Designing a nanobody against a SpoIIAA-like protein

A proline, set in a loop between a phenylalanine and a lysine, is the most distinctive residue of this site on a SpoIIAA-like protein from Sphingomonadaceae.

Target sequence: MYTARFHHDHQLLDIAWHRLFTPAEVAAYTHDITARFLAEKFRPGYRLLIDMAGCGGPQPQETLAAFRDNMRLFPKASRIAIVATGAVQRRQVTRVMTQPYLRLFDHAAAARAWLTGAAD

Starting nanobody: QLQLVESGGGLVQAGGSLRLSCTASGSTIAMGWFRQGPGKEREFVASISVSSGRTYYVDSVKGRFTISRDNAKNTLYLQMNSLKSEDTAVYYCAALSPGGGWGELHWGKGTRVTVSS

This is the structural model for those sequences.
Amino acid sequence: MYTARFHHDHQLLDIAWHRLFTPAEVAAYTHDITARFLAEKFRPGYRLLIDMAGCGGPQPQETLAAFRDNMRLFPKASRIAIVATGAVQRRQVTRVMTQPYLRLFDHAAAARAWLTGAAD
Amino acid sequence: QLQLVESGGGLVQAGGSLRLSCTASGSTIAMGWFRQGPGKEREFVASISVSSGRTYYVDSVKGRFTISRDNAKNTLYLQMNSLKSEDTAVYYCAALSPGGGWGELHWGKGTRVTVSS
């Protein structure tokens, strides 16, 4: 359903979604990730990547709204990168997620470079 | 304000066992144990997801320590077996709670564990 990697050298949480989620699955994923925040010693100010490119299509609107609401349970990130490959998916994210420290990317390499400070 | 109250620390001989408890005063998303040995930084020991019960451990305690939670009592436990002198530390309960804006990290005051040879 998803993979999550905690990279300590840049305080980067790298999450990739591999399928469409239900709202219940978003809640379960959120709770598991928050327990991992404790285990990995991540603190407010970390960098967050959410790669949606592998989902096989746009997430349902209710699922994106659930993700937005459940992200409030995470400690605050200093930068958020969203990888979204289609115009529909990008419009959905832009409408739902309005944080000023969030950027959209069309591929993960550019997103990671921005999150780690390699790209200005 | 979420309050975390630890208990169960004490003096124990190497190879012995202790059980730590932590009671939370309100809603939590995840809970865990950290420890700080003399002259060391605070380090992670174990954590548990409140909803799923999924657990995580630092490698040095795997197989010896067990984290668990009683949902009805809002109480976190750490069963510590086969204790070693390097386990000597102040043990802190930690929790992530649903804050007003973002997840908030809360700490207990700690309970001291001393493992003697």

All structures and outcomes here come from computer prediction, with nothing measured in an assay. Residues are numbered sequentially along each chain, not by an antibody scheme, and mutations are always in the binder.

Step 1. Ile29Thr+Trp102Leu leaves predicted binding about unchanged. Both side chains shrink, but neither this variant nor the starting design can be placed reliably on the target, so there are no contacts to compare. The start remains the running best.

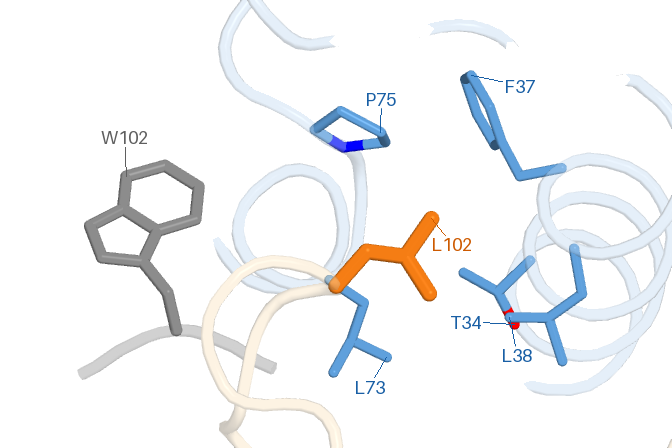
Trp102Leu near target Thr34, Phe37, Leu38, Leu73 and Pro75, with the old binder laid onto the new pose, the old side chain gray, the new one orange and target residues blue. Throughout, dashed lines are the polar contacts of just the one model drawn; the discussion ignores those that don't recur across predictions.

Step 2. Gly32Ile+Ile48Glu+Ser51Thr is predicted to be harmful and is dropped. It adds bulk at a glycine and swaps a hydrophobic residue for a charged one. The pose stays uncertain, so contacts cannot explain the decline.

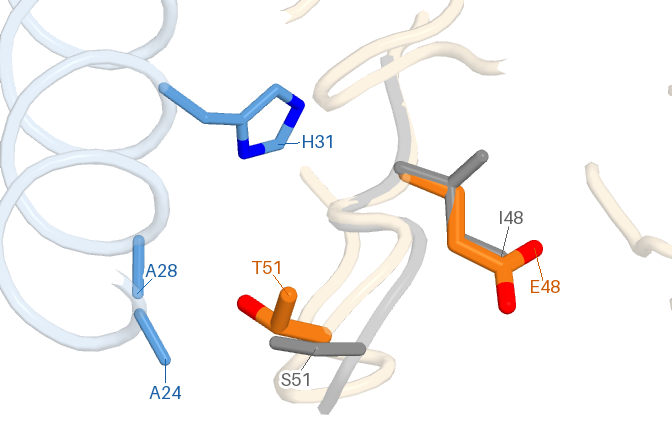
Ser51Thr and Ile48Glu near target Ala24, Ala28 and His31, with the old binder laid onto the new pose.

Step 3. Ile29Phe+Leu96Ser is predicted to be harmless but brings no gain. An aromatic ring in the first binding loop and a small polar residue in the third still leave the pose unresolved, and the start is retained.

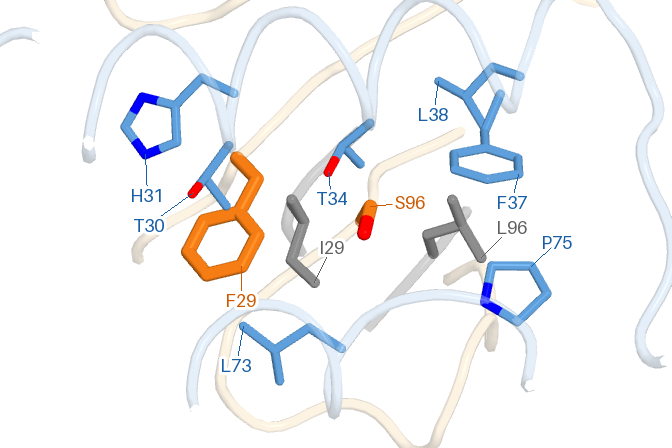
Ile29Phe and Leu96Ser near target His31, Thr34, Leu38, Leu73 and Pro75.

Step 4. Ser49Phe+Trp102Phe lowers predicted affinity and is set aside. These phenylalanines, in the second and third binding loops, yield no dependable pose from which to read a cause.

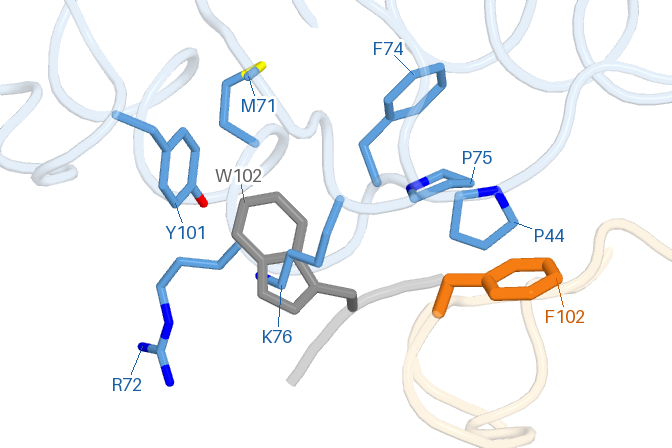
Trp102Phe near target Met71, Arg72, Phe74, Pro75 and Lys76.

Step 5. Pro98Ile+Leu105Phe improves predicted binding and becomes the running best. A defined pose appears, with binder Ile98 against target Leu73 and binder Phe105 among target Phe37, Leu38, Lys41, Phe42, Arg43 and Pro75. A broad ring plausibly suits this patch of nonpolar residues and long aliphatic stems, though the two mutations cannot be credited separately.

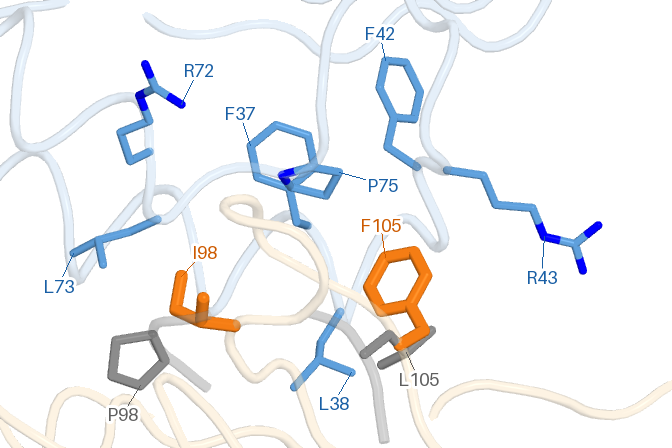
Leu105Phe and Pro98Ile near target Phe37, Leu38, Arg43, Leu73 and Pro75.

Step 6. Trp102Tyr+Gly103Ala is expected to hurt greatly and is not kept. In the running best, binder Trp102 lies against target Met71, Arg72 and Lys76, while binder Gly103 forms backbone-to-backbone hydrogen bonds with target Arg72 and Phe74. With a smaller ring and an added methyl, the pose becomes uncertain.

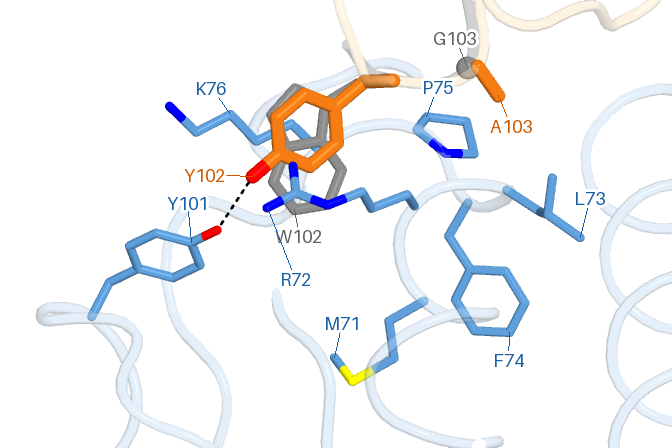
Gly103Ala and Trp102Tyr beside the target stretch from Met71 to Lys76.

Step 7. Ile98Pro+Trp102Tyr+Gly103Ala gives much higher predicted affinity, and all three are carried forward with Phe105. The restored binder Pro98 still meets target Leu73, and Tyr102 rests on target Lys76 alone. Binder Ala103 keeps the backbone hydrogen bonds and adds packing against target Leu73, Phe74 and Pro75. Elsewhere, binder Phe44 gains target Leu38 and Lys41, Ser47 trades a hydrogen bond to target Ala35 for contact with Leu38, and Ser51 loses its hold on target His31. This variant differs from that of step 6 only at position 98, so proline is decisive in this setting, perhaps by shaping the loop so that the alanine fits.

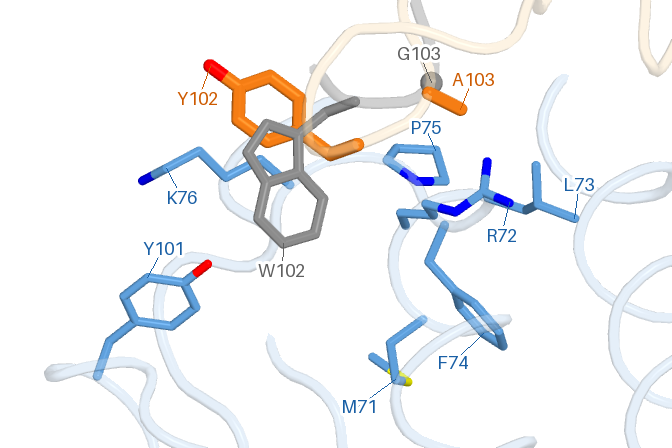
Gly103Ala and Trp102Tyr with target Met71, Arg72, Leu73, Phe74, Pro75 and Lys76.

Step 8. Ile29Lys+Tyr102Leu+Ala103Leu sharply reduces predicted binding and is dropped. No reliable pose remains. Leucine may be too large where binder Ala103 sits close to the target backbone, but the contacts of binder Ile29 with target Thr34 and binder Tyr102 with target Lys76 are also at stake.

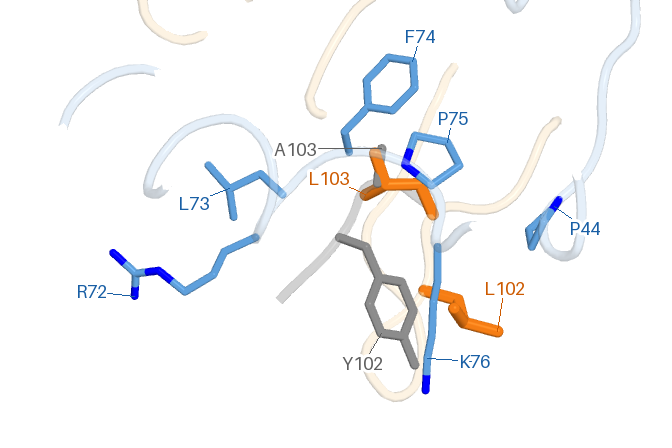
Ala103Leu and Tyr102Leu near target Pro44 and Arg72 to Lys76.

Step 9. Ser47Asp+Tyr102Asn is predicted to be very harmful, so the running best stands. Binder Ser47 had touched target Leu38, and Tyr102 target Lys76, but the variant cannot be placed with confidence. A charge beside leucine and the loss of a ring against lysine are both plausible costs.

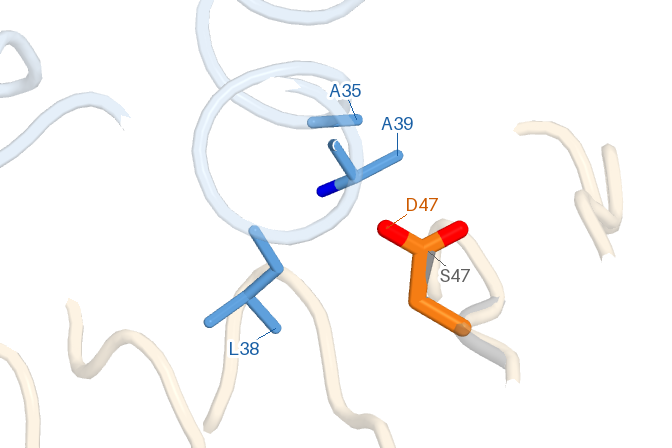
Ser47Asp near target Ala35, Leu38 and Ala39, with the variant laid onto the earlier pose.

Step 10. With Ala30Gly+Ala95Ile, predicted affinity is much lower, and neither is kept. Binder Ala30 had rested on target Ala35, whereas glycine only grazes target Thr34 and Leu38. Binder Ala95 had brushed target Leu38, and isoleucine finds no consistent partner. New hydrogen bonds from binder Ser47 and Ser49 to target Ala35 and Asp32, respectively, apparently fail to compensate.

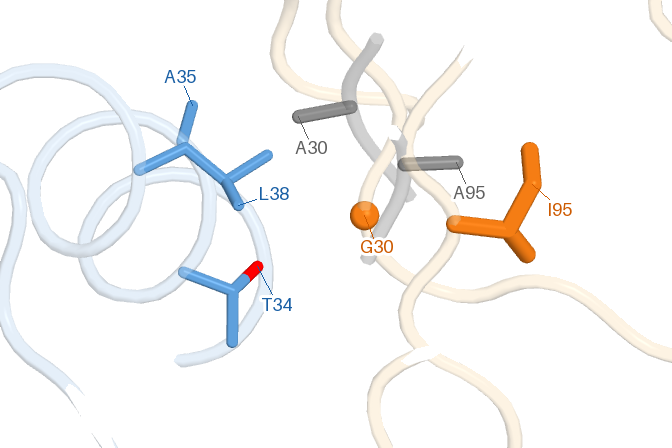
Ala30Gly and Ala95Ile near target Thr34, Ala35 and Leu38.

Step 11. Ala30Ser+Leu96Ile+Ala103Leu is expected to hurt badly and is discarded. All three positions carry contacts, with binder Leu96 bridging target Thr34 and Pro75, and the defined pose is lost. As in step 8, crowding at binder position 103 is a possible but unisolated cause.

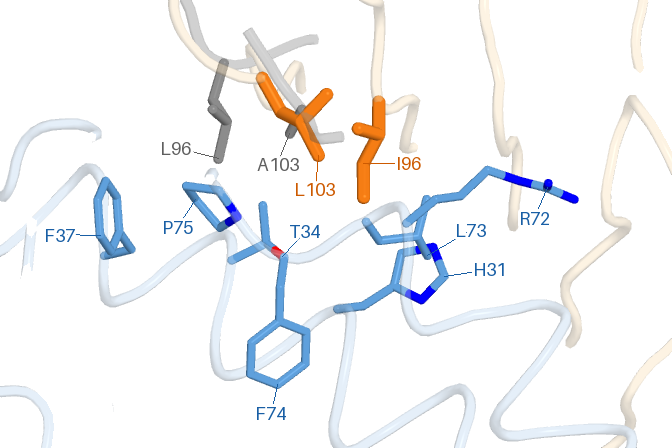
Ala103Leu and Leu96Ile near target Thr34, Phe37 and Arg72 to Pro75.

Step 12. Gly32Lys+Tyr56Phe+Gly101Tyr greatly reduces predicted binding and is rejected. The binder glycines had only skimmed target Leu38 and Arg72, while binder Tyr56 lay against target Arg36 and Ala39. The pose is now unresolved. There may be little room to enlarge the glycines, or the lost hydroxyl may matter.

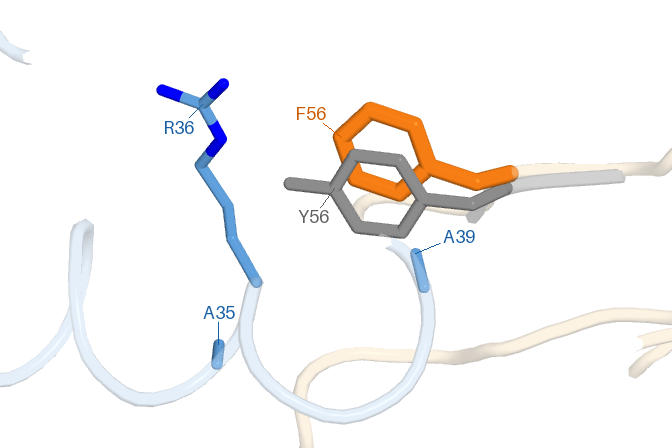
Tyr56Phe near target Ala35, Arg36 and Ala39, with the variant laid onto the earlier pose.

Step 13. Pro98Trp+Ala103Trp is predicted to be strongly harmful and is dropped. Two compact binder residues that shared target Leu73 become bulky indoles, and no trustworthy pose survives. Crowding is a likely reason, as is removal of the proline that mattered in step 7.

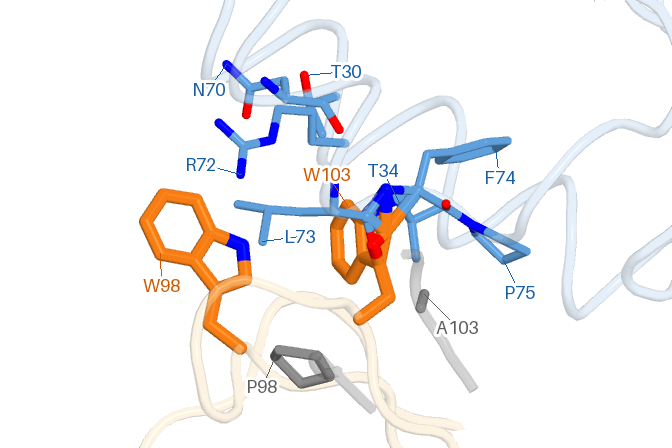
Ala103Trp and Pro98Trp near target Thr34, Asn70 and Arg72 to Pro75.

Step 14. Ile29Asn+Ser47Ala gives far lower predicted affinity, leaving the running best in place. Binder Asn29 keeps the contact with target Thr34 and adds target His31 and Leu73, while binder Ala47 still meets target Leu38. However, binder Phe44 loses target Lys41 and binder Phe105 loses target Phe37. Extra neighbors for a polar residue may be a poor exchange for nonpolar packing.

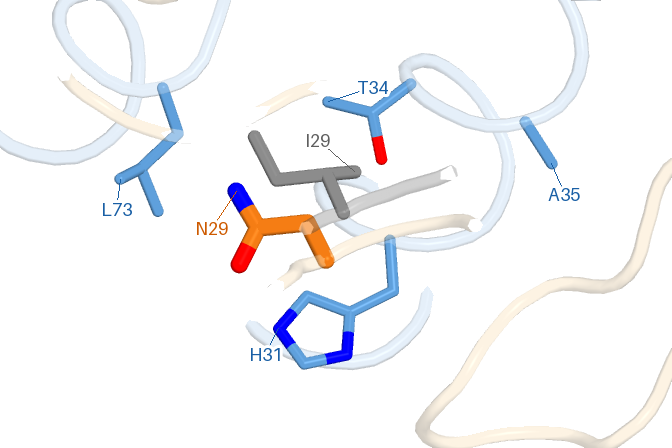
Ile29Asn near target His31, Thr34, Ala35 and Leu73.

Step 15. After Ala30Phe+Met31Ile, predicted binding falls steeply, and the pair is discarded. Binder Phe30 reaches beyond target Ala35 to His31, Thr34 and Leu38, while the faint contact of binder position 31 moves from target Leu38 to His31. The pose shifts: binder Ser47, Ser49 and Tyr56 gather at target His31, and binder Phe44, Ser47 and Tyr56 lose target Lys41, Leu38 and Ala39, respectively. The larger ring may push the nanobody out of position.

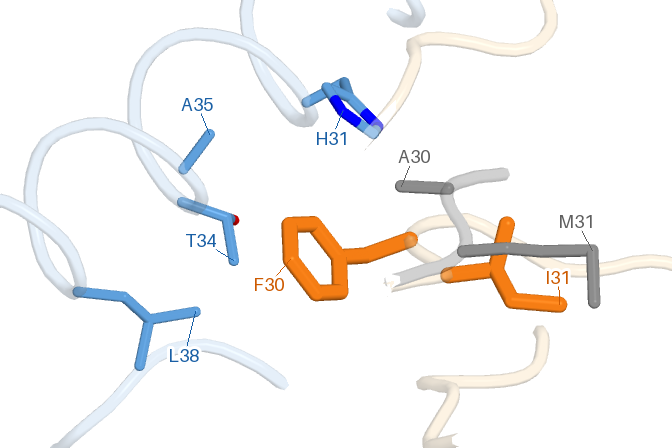
Ala30Phe and Met31Ile near target His31, Thr34, Ala35 and Leu38, with the old binder laid onto the new pose.

Step 16. Tyr102Met+Phe105Leu is expected to hurt severely and is not kept. Binder Met102 touches target Phe74 and Pro75 as well as Lys76. Binder Leu105, though, retains only target Pro44, giving up Phe37, Leu38, Arg43 and Pro75, and binder Ala103 stops packing against target Phe74 and Pro75. Leucine seems unable to fill the ring's place, although methionine may share the blame.

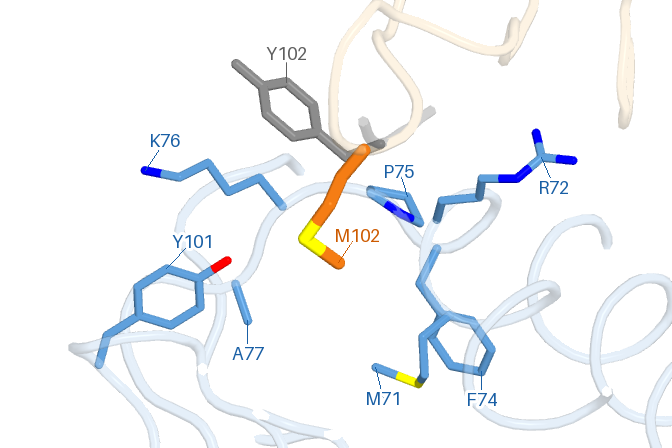
Tyr102Met near target Met71, Arg72, Phe74, Pro75 and Lys76.

Step 17. Ile29Val+Ser51Glu+Gly101Asp reduces predicted binding and is set aside. Binder position 29 moves from target Thr34 to Leu73, Glu51 presses on target His31 where serine had only grazed it, and Asp101 lightly touches target Met71 as well as Arg72. Binder Arg54 gains a salt bridge to target Asp32 and Tyr56 reaches target Ala35, but binder Phe105 loses target Phe37, which may help outweigh those gains.

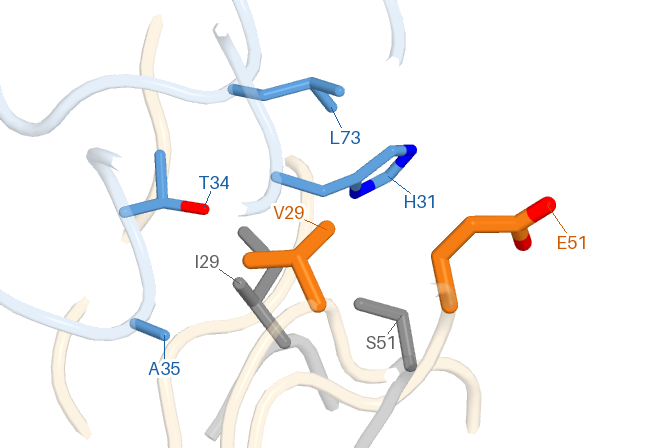
Ile29Val and Ser51Glu near target His31, Thr34, Ala35 and Leu73.

Step 18. Ala94Ile+Tyr102Asn makes predicted affinity much lower and is dropped. Binder Ala94 had made only glancing contact with target Leu38, and the variant has no settled pose. Asparagine at binder position 102 accompanies the same result in step 9, suggesting that it poorly replaces the ring on target Lys76, though neither step tests it alone.

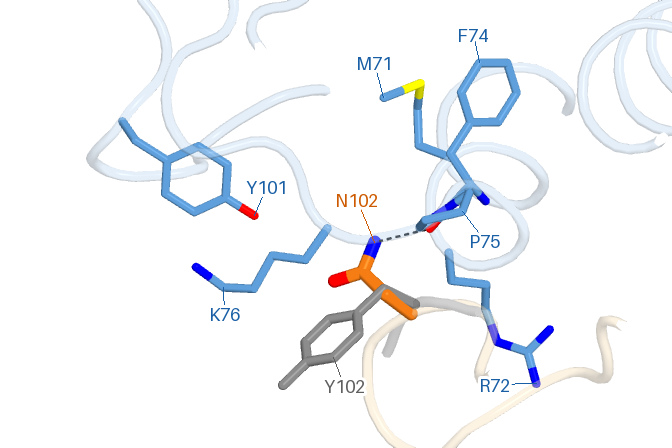
Tyr102Asn near target Met71, Arg72, Phe74, Pro75 and Lys76.

Step 19. Tyr56Asn+Leu96Val+Ala103Ser is predicted to be highly harmful and is rejected. It shortens the binder side chains facing target Arg36, Ala39, Thr34 and Pro75, and adds a hydroxyl where a methyl met target Leu73 to Pro75. The pose becomes uncertain, possibly because so much nonpolar contact is weakened at once.

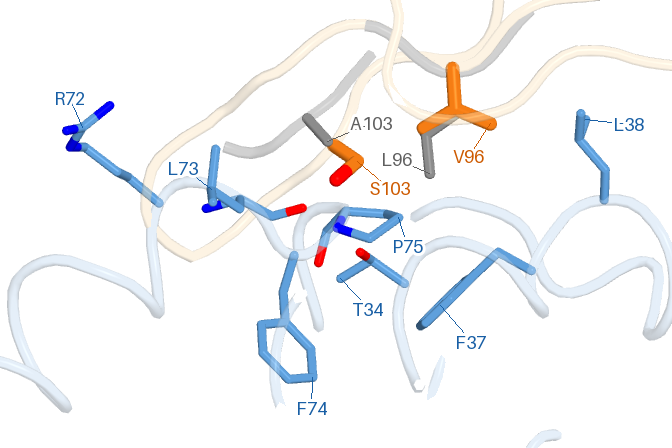
Ala103Ser and Leu96Val near target Thr34, Phe37, Leu38 and Arg72 to Pro75, with the variant laid onto the earlier pose.

The best design overall comes from step 7 and differs from the start by Trp102Tyr+Gly103Ala+Leu105Phe. Its predicted binding is greatly improved over the start, and its modelled interface is moderately confident.

Final sequence: QLQLVESGGGLVQAGGSLRLSCTASGSTIAMGWFRQGPGKEREFVASISVSSGRTYYVDSVKGRFTISRDNAKNTLYLQMNSLKSEDTAVYYCAALSPGGGYAEFHWGKGTRVTVSS

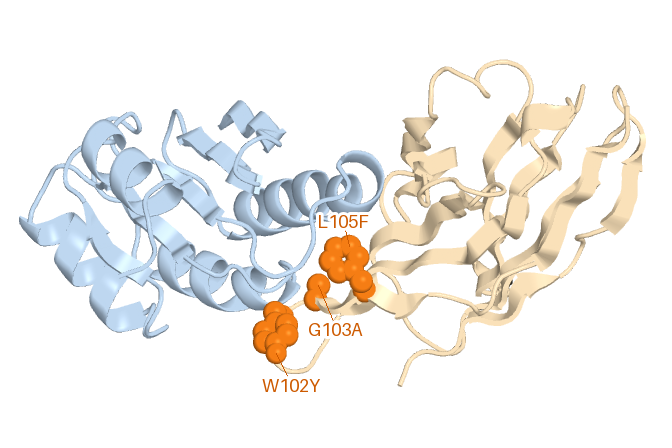
The final complex, with the target pale blue, the binder pale orange and the side chains that differ from the start as orange spheres.

Against this target, the predictions favor a largely nonpolar interface built around the binder's third loop. They favor phenylalanine at binder position 105, spanning target Phe37, Leu38, Arg43, Pro44 and Pro75. They also favor a small alanine at 103, whose backbone bonds to target Arg72 and Phe74, together with tyrosine at 102 on target Lys76, provided binder position 98 is proline. Binder Leu96 links the target's loop at Pro75 to its helix at Thr34.

Along that helix, the favored design places hydrophobic Ile29 on target Thr34, small Ala30 on target Ala35 and small, uncharged Ser47 on target Leu38. The binder's aromatic Phe34, Phe44 and Tyr56 together cover target Arg36, Leu38, Ala39 and Lys41. The predictions disfavor bulk at binder positions 30, 98 and 103, polar or charged residues at 29, a charge at 47, and loss of the rings at 102 and 105. Because the mutations come in groups, most of these preferences are inferences, and the clearest is for proline over isoleucine at 98 when Tyr102 and Ala103 are present.